# Minibinder interface with an SCP2 sterol-binding domain

The starting design was a helical minibinder of 85 residues, and modelling could not place it reliably on its target, an SCP2 sterol-binding domain-containing protein from Pseudomonadota. All structures and binding outcomes here are predictions, with no measurements behind them.

Target sequence: MSPRELLHQLPSVFNKVAAGPLRCTIQFIASESAYVTVADGTCTVCDGTAPDADLVVTLSDKYLVELLKGKLNPAIGLMLRKLKAEGNLDLGMSLTSLFDFSKL

Starting binder: NEEFEELKKNLLKLAKILEKNFDPKMAKDILEAAKEFKKEFGGESKKFNKLIDRLIKAAERMIKDDDDKKAQKELAEILKDMGEQ

Backbone model:
Amino acid sequence: MSPRELLHQLPSVFNKVAAGPLRCTIQFIASESAYVTVADGTCTVCDGTAPDADLVVTLSDKYLVELLKGKLNPAIGLMLRKLKAEGNLDLGMSLTSLFDFSKL
Amino acid sequence: NEEFEELKKNLLKLAKILEKNFDPKMAKDILEAAKEFKKEFGGESKKFNKLIDRLIKAAERMIKDDDDKKAQKELAEILKDMGEQ
């Protein structure tokens, strides 16, 4: 399954209780880019580039698949230079509470 | 060298994240990363190499006792110091 297809599965594993009142947009840049928007207890995914992302994560397709399957910790990925992140890094660390990657 | 400078920037970001969002399961991954840092960057300076050794020891303490709050804080401080080199 491609990382773009996995990104589009994120709404199915979204934890709206953990999200609470959170409003954010997270841009993923890989071979195919997509962004995830969390607002009003919902999660949506759009292909392409967001106009105003709060966090931009850039990584290879391989590492994006590992991240989405819970096999790559975001903080360790940054430390090992497996990903680059710009913006609100607290959102990047919240990914594991917002989404149940064990179900992907 | 550019790779060393980029590593130091990422270590500062990681230190900030760990102060707010520490997951004890990260200790094993930090240990593996520290061993790789020692191989790749251990020769950059004696001070940086000593910081890598301290990072290894703190990560090993966290693996042994995942509720060790002193080791948790020390990990973040060591990463910050490494990034400021």

Each variant was built on the current lead, initially the starting design, and compared with it. Edited residues always belong to the binder.

## Helix 1 and the start of helix 2

The Met26 to Leu variant, in helix 2, was predicted to perform on par with the starting design and was not kept. Neither version settled on the target, so there were no contacts to compare.

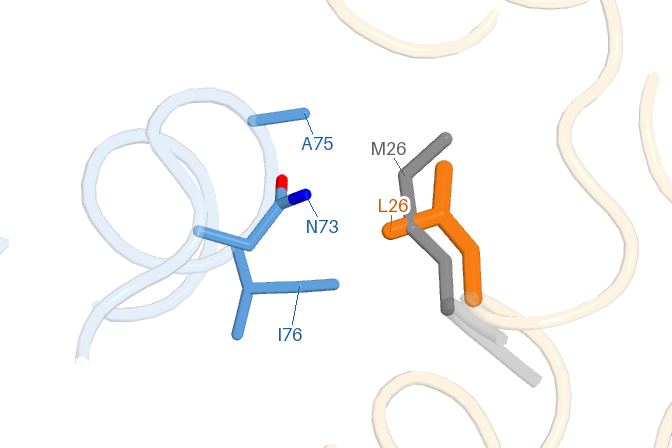
Met26 to Leu with target Asn73, Ala75 and Ile76, showing the old side chain in gray, the new one in orange and target residues in blue. Only one of the repeated predictions is pictured each time, with dashes for its possible hydrogen bonds; the text follows the consensus of the predictions, so the two can differ.

For the Ile17 to Asn variant, in helix 1, the predicted strength of binding shrank, and the edit was dropped. The binder's placement remained uncertain, so contacts could not explain the loss, though a polar amide offers less hydrophobic surface than isoleucine.

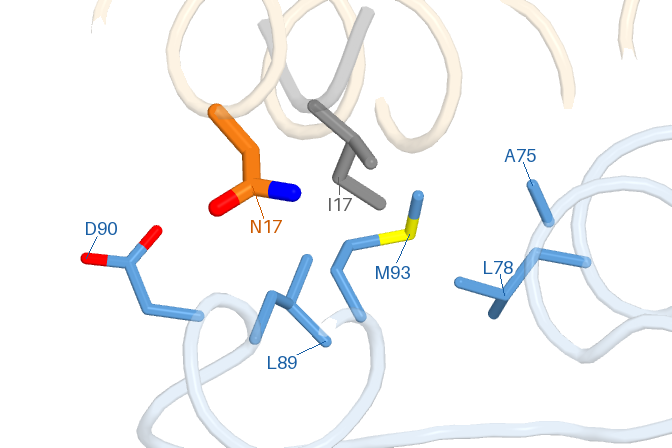
Ile17 to Asn with target Ala75, Leu78, Leu89, Asp90 and Met93.

The variant combining Ile17 to Val and Asn21 to Leu performed about as well as the starting design in the model. Both new helix 1 side chains were nonpolar, but the binder still found no dependable position, and neither edit was kept.

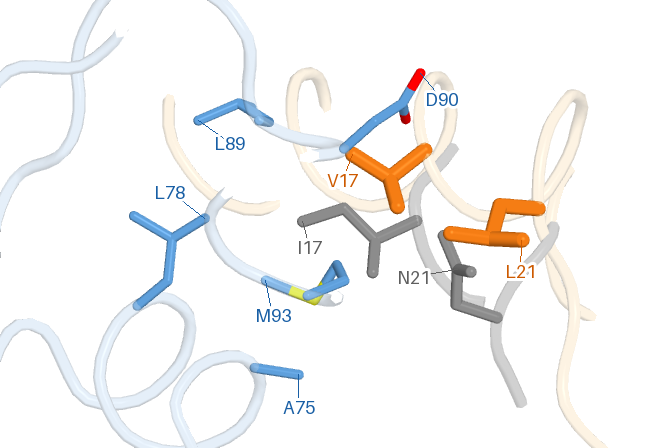
Ile17 to Val and Asn21 to Leu with target Ala75, Leu78, Leu89, Asp90 and Met93.

In silico, the Leu14 to Ala variant's affinity improved greatly, and it became the current lead. The binder now docked in a defined way, with Ala14 in helix 1 resting against target Ala75 and Met79. Leucine had probably been too bulky to let helix 1 lie close to this target helix.

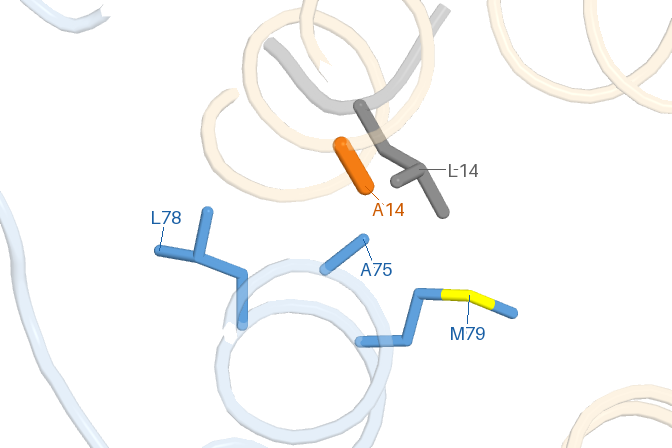
Leu14 to Ala with target Ala75, Leu78 and Met79.

With Asn10 to Leu, binding was expected to fall far below the current lead, so Asn10 stayed. This helix 1 asparagine had lain against target Leu78 and hydrogen-bonded to its backbone. Leucine cannot make that bond with its side chain, and it only grazed target Leu78 and Leu89. Binder Lys13 also lost target Leu78, and binder Ile30 lost target Ile76, suggesting that the hydrogen bond helped seat the wider interface.

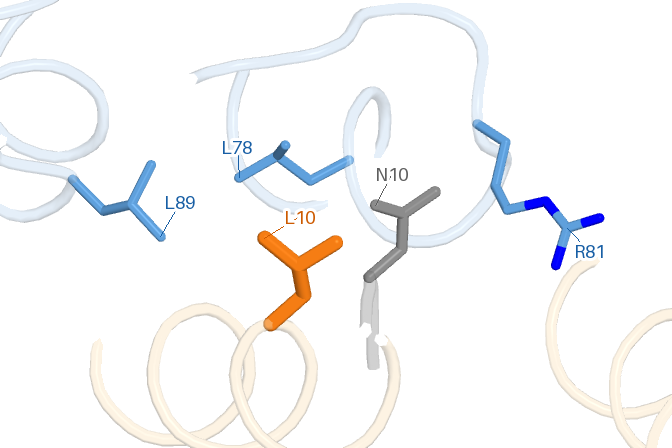
Asn10 to Leu with target Leu78, Arg81 and Leu89.

## The helix 1–helix 2 turn and its flanks

The variant carrying Asn21 to His, Met26 to Leu and Asp29 to Glu was predicted to perform better, and it became the current lead. His21 kept the asparagine's contact with target Met93 and added a hydrogen bond to target Asp90. Leu26 retained target Asn73 but lost Ile76, which Glu29 touched as the aspartate had. Binder Ile30 also left target Ile76. The new hydrogen bond was a plausible source of the gain, but the histidine was never tested alone.

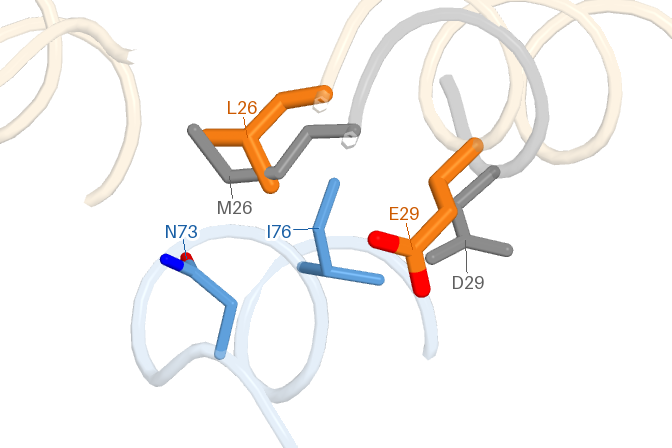
Met26 to Leu and Asp29 to Glu with target Asn73 and Ile76.

For Asp23 to Thr together with Ile30 to Phe, predicted binding shrank sharply, and both were dropped. Position 23, in the loop, made no lasting target contact with either side chain. Phe30 in helix 2 reached target Ile76 as well as Met79, and binder Leu7, Leu26 and Phe37 gained contacts too. These additions did not explain the loss. The ring may have crowded the helices, or the loop may have needed its aspartate.

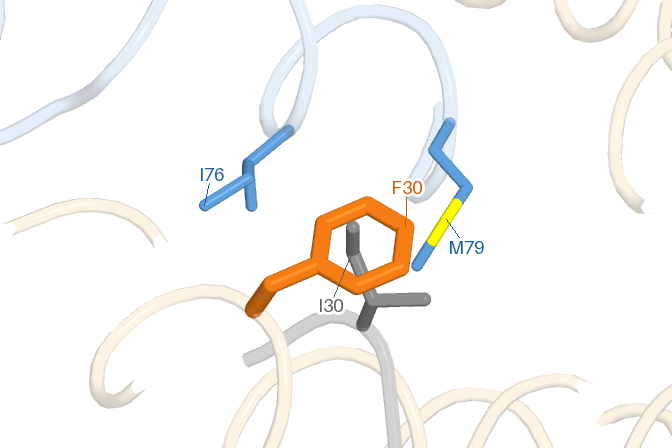
Ile30 to Phe with target Ile76 and Met79.

## Helix 2 and its neighbours

The variant pairing Lys20 to Arg with Phe37 to Val performed better in the model and became the current lead. Arg20 in helix 1 preserved the salt bridge to target Asp90 and also lay against that residue, as its broad guanidinium group allows. Val37 in helix 2 only brushed target Met79, which the phenylalanine had pressed against.

The interface also shifted. Binder Glu6 and Leu7 met target Arg81, Glu6 through a salt bridge, while binder Lys13 lost target Leu78, and binder Ala14 and Ile30 lost target Met79. Either edit could have driven the gain.

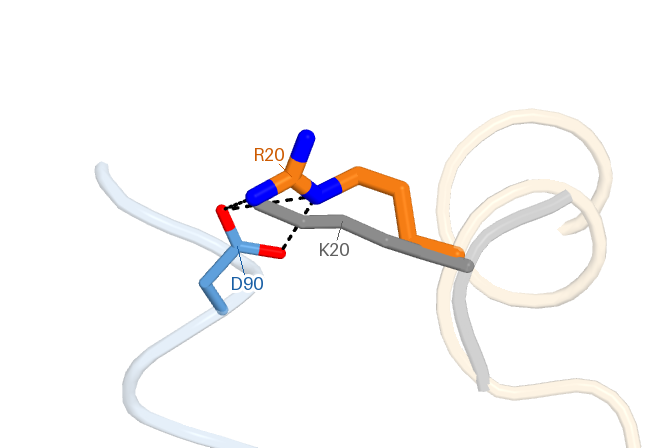
Lys20 to Arg with target Asp90.

In silico, the affinity of the variant with Glu29 to Ala, Ala33 to Gln and Leu79 to Gly declined steeply, and it was set aside. Ala29 still touched target Ile76, but Gln33 kept only Met79 of the target's Met79 and Leu80 pair. In helix 4, Gly79 gave up the leucine's contact with target Met79. Binder Asn10 lost its hydrogen bonds to the backbone of target Leu78 and Leu83. New contacts, including a salt bridge from binder Glu3 to target Arg81, did not compensate. A larger polar group at 33 and a missing side chain at 79 may both have disturbed the nonpolar fit.

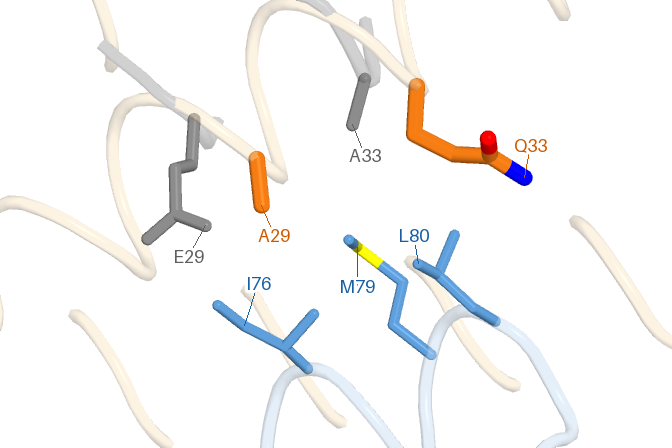
Ala33 to Gln and Glu29 to Ala with target Ile76, Met79 and Leu80, the old binder laid onto the new pose.

With Arg20 to Pro and Phe41 to Thr, binding was expected to decrease greatly, and neither was kept. The binder no longer docked reliably. Arg20 had paired with target Asp90, and Phe41 in helix 2 had rested on target Arg81. Proline removes the charge and tends to break helices, while threonine lacks the ring's broad surface, so either could have been responsible.

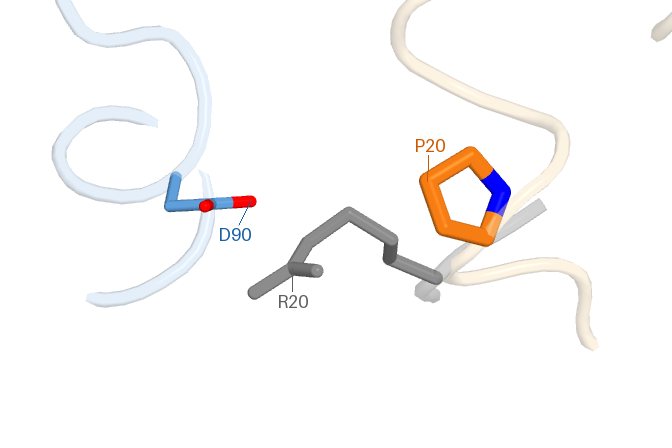
Arg20 to Pro with target Asp90, the variant laid onto the earlier design's pose.

The Glu29 to Lys variant was predicted to perform on par with the current lead, which kept Glu29. Both side chains lay against target Ile76. That contact probably used their nonpolar stems, leaving the sign of the charge unimportant.

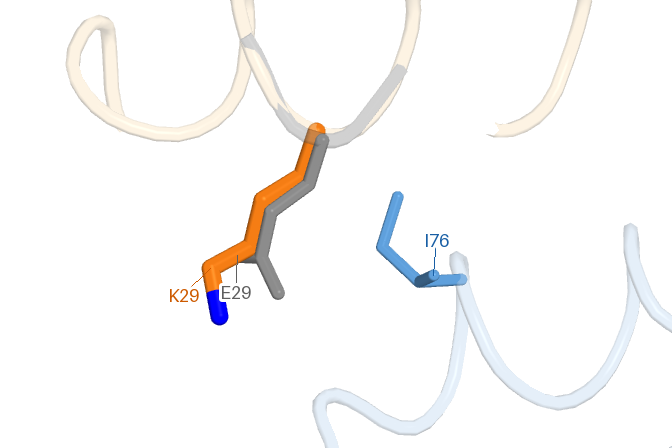
Glu29 to Lys with target Ile76.

## The contact faces of helices 1 and 2

For Glu3 to Lys with Leu7 to Ile, the predicted strength of binding held level, and the current lead was unchanged. Position 3 only skimmed target Arg81 with either charge. Ile7 kept the leucine's contact with target Arg81 and added Met79, while binder Ile17 gained target Pro74. However, binder Asn10 lost its bond to target Leu83, and binder Ala14 and Leu18 left target Leu78 and Ala75, respectively. Gains and losses apparently balanced.

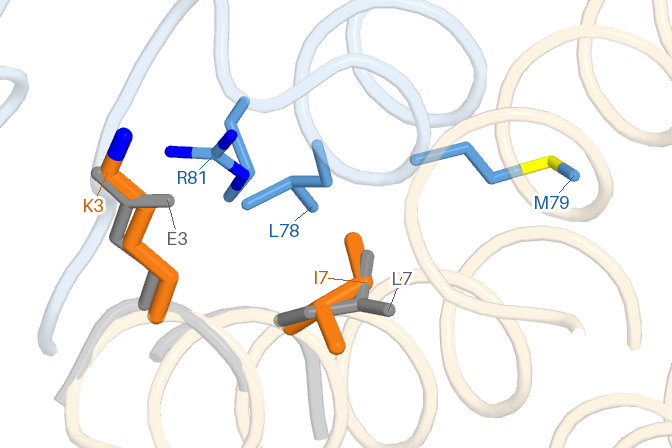
Leu7 to Ile and Glu3 to Lys with target Leu78, Met79 and Arg81.

The variant with Glu6 to Ala, Lys13 to Ile and Ala14 to Met performed far worse in the model and was dropped. Ala6 lost the salt bridge to target Arg81. Ile13 touched target Leu78 and Leu89 but could not replace the lysine's salt bridge to target Glu86 or its hydrogen bond to the Ala85 backbone. Met14 kept target Ala75 and traded Leu78 for Met79.

Binder Val37 gained contact with target Met79, but binder Ile17 and Leu18 left target Ala75, and binder Asn10 lost its bond to target Leu83. This fitted the idea that bulk at 14 holds helix 1 away, although the lost polar contacts could have mattered as much.

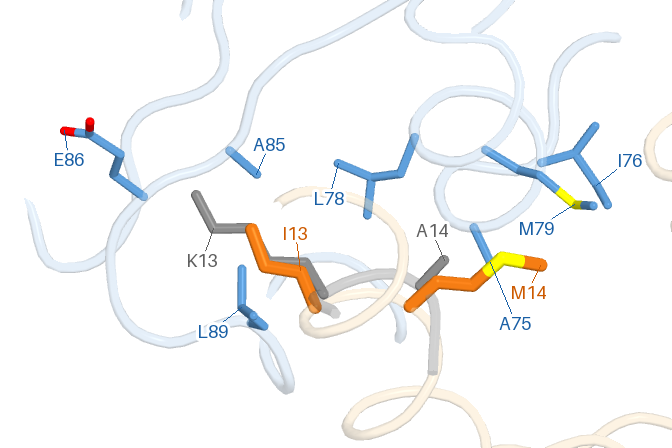
Lys13 to Ile and Ala14 to Met with target Ala75, Ile76, Leu78, Met79, Ala85, Glu86 and Leu89.

In silico, combining Leu11 to Met, Leu26 to Phe and Val37 to Asp lowered affinity greatly, and none was retained. Met11 still met target Met79, Phe26 still met target Asn73, and binder Ala14 lost target Leu78, changes too modest to explain the result. One possible cause was Asp37, which put a charge at the edge of the target's nonpolar Met79 and Leu80.

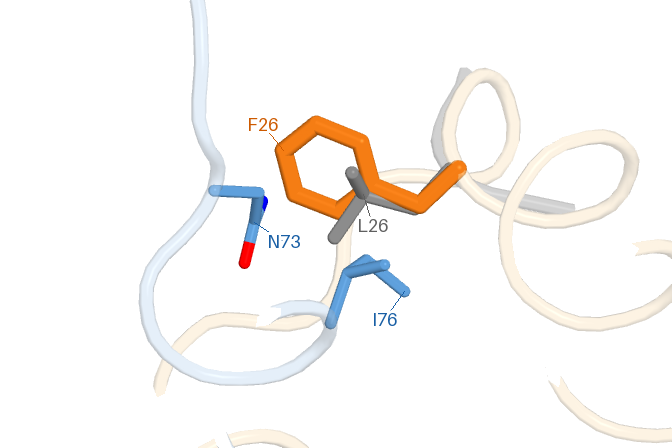
Leu26 to Phe with target Asn73 and Ile76.

With Leu7 to Val, Ile17 to Leu and Leu26 to Phe, binding was expected to decrease, so the current lead stood. Val7 stayed on target Arg81, Leu17 added target Asp90 to the isoleucine's Ala75, Leu89 and Met93, and Phe26 made only glancing contact with target Asn73. Binder Glu6 lost its salt bridge to target Arg81, and binder Asn10 its bond to target Leu83. The early part of helix 1 seemed to loosen, though no single edit could be blamed.

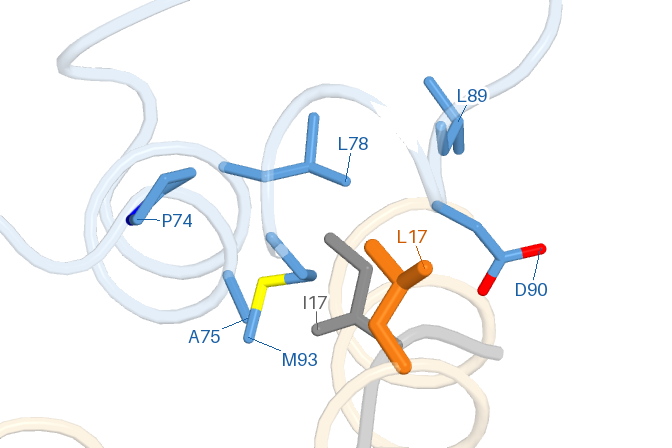
Ile17 to Leu with target Pro74, Ala75, Leu78, Leu89, Asp90 and Met93.

The variant with Ala14 to Glu and Glu29 to Leu was predicted to perform far worse and was dropped. Ala14 had fitted against target Ala75 and Leu78, and Glu29 against target Ile76, but the binder now had no reliable placement. Since position 29 had tolerated lysine, the likelier cause was a larger, charged residue in the tight nonpolar space at 14.

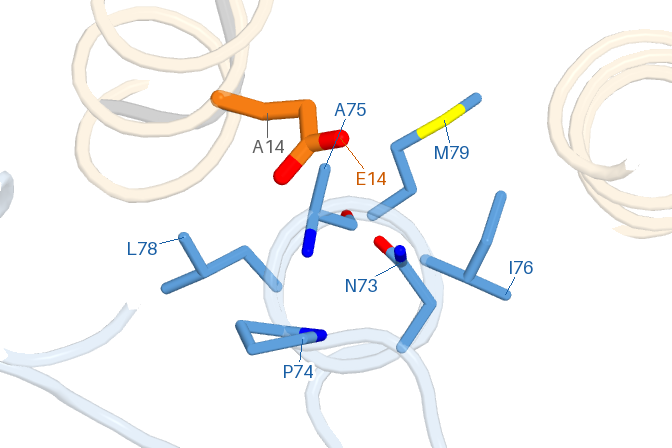
Ala14 to Glu with target Asn73, Pro74, Ala75, Ile76, Leu78 and Met79, the variant laid onto the earlier design's pose.

## The whole interface

The best design carried Leu14 to Ala, Lys20 to Arg, Asn21 to His, Met26 to Leu, Asp29 to Glu and Phe37 to Val. It was predicted to bind far better than the start, with a confidently modelled interface.

Final binder: NEEFEELKKNLLKAAKILERHFDPKLAKEILEAAKEVKKEFGGESKKFNKLIDRLIKAAERMIKDDDDKKAQKELAEILKDMGEQ

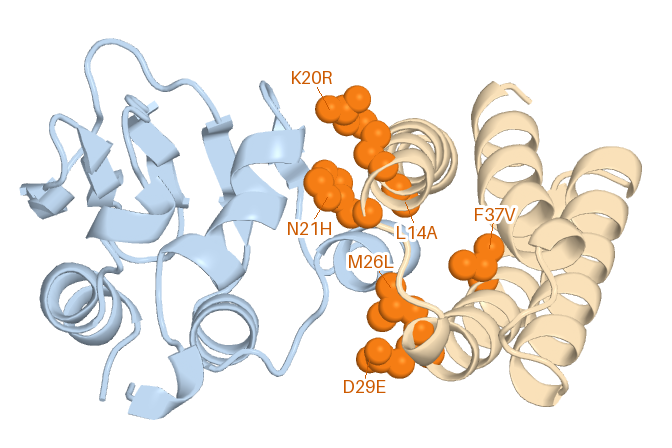
The whole final complex, with the target in pale blue, the binder in pale orange and side chains that differ from the start as orange spheres.

The predictions favored a close nonpolar fit around the target helix bearing Ala75, Ile76, Leu78, Met79 and Leu80. The clearest preference was for a small residue at binder position 14. Around it, binder Leu11, Ala33 and Leu79 covered target Met79, binder Leu18 met target Ala75, and binder Ile17 spanned target Ala75, Leu89 and Met93.

They also favored polar partners along helix 1, most clearly Asn10 for the backbone of target Leu78 and Leu83. Binder Lys13 served target Ala85 and Glu86, and binder Arg20 and His21 served target Asp90. Target Arg81 took salt bridges from binder Glu6 and Glu40 and nonpolar contact from binder Leu7 and Phe41. Binder positions 3 and 29 tolerated either charge.

The predictions argued against bulk or charge at binder position 14, a nonpolar replacement for Asn10 and a polar one for Ile17. Proline at 20, glutamine at 33, aspartate at 37, glycine at 79 and phenylalanine at 26 or 30 were also disfavored, but less certainly, because each appeared only alongside other edits.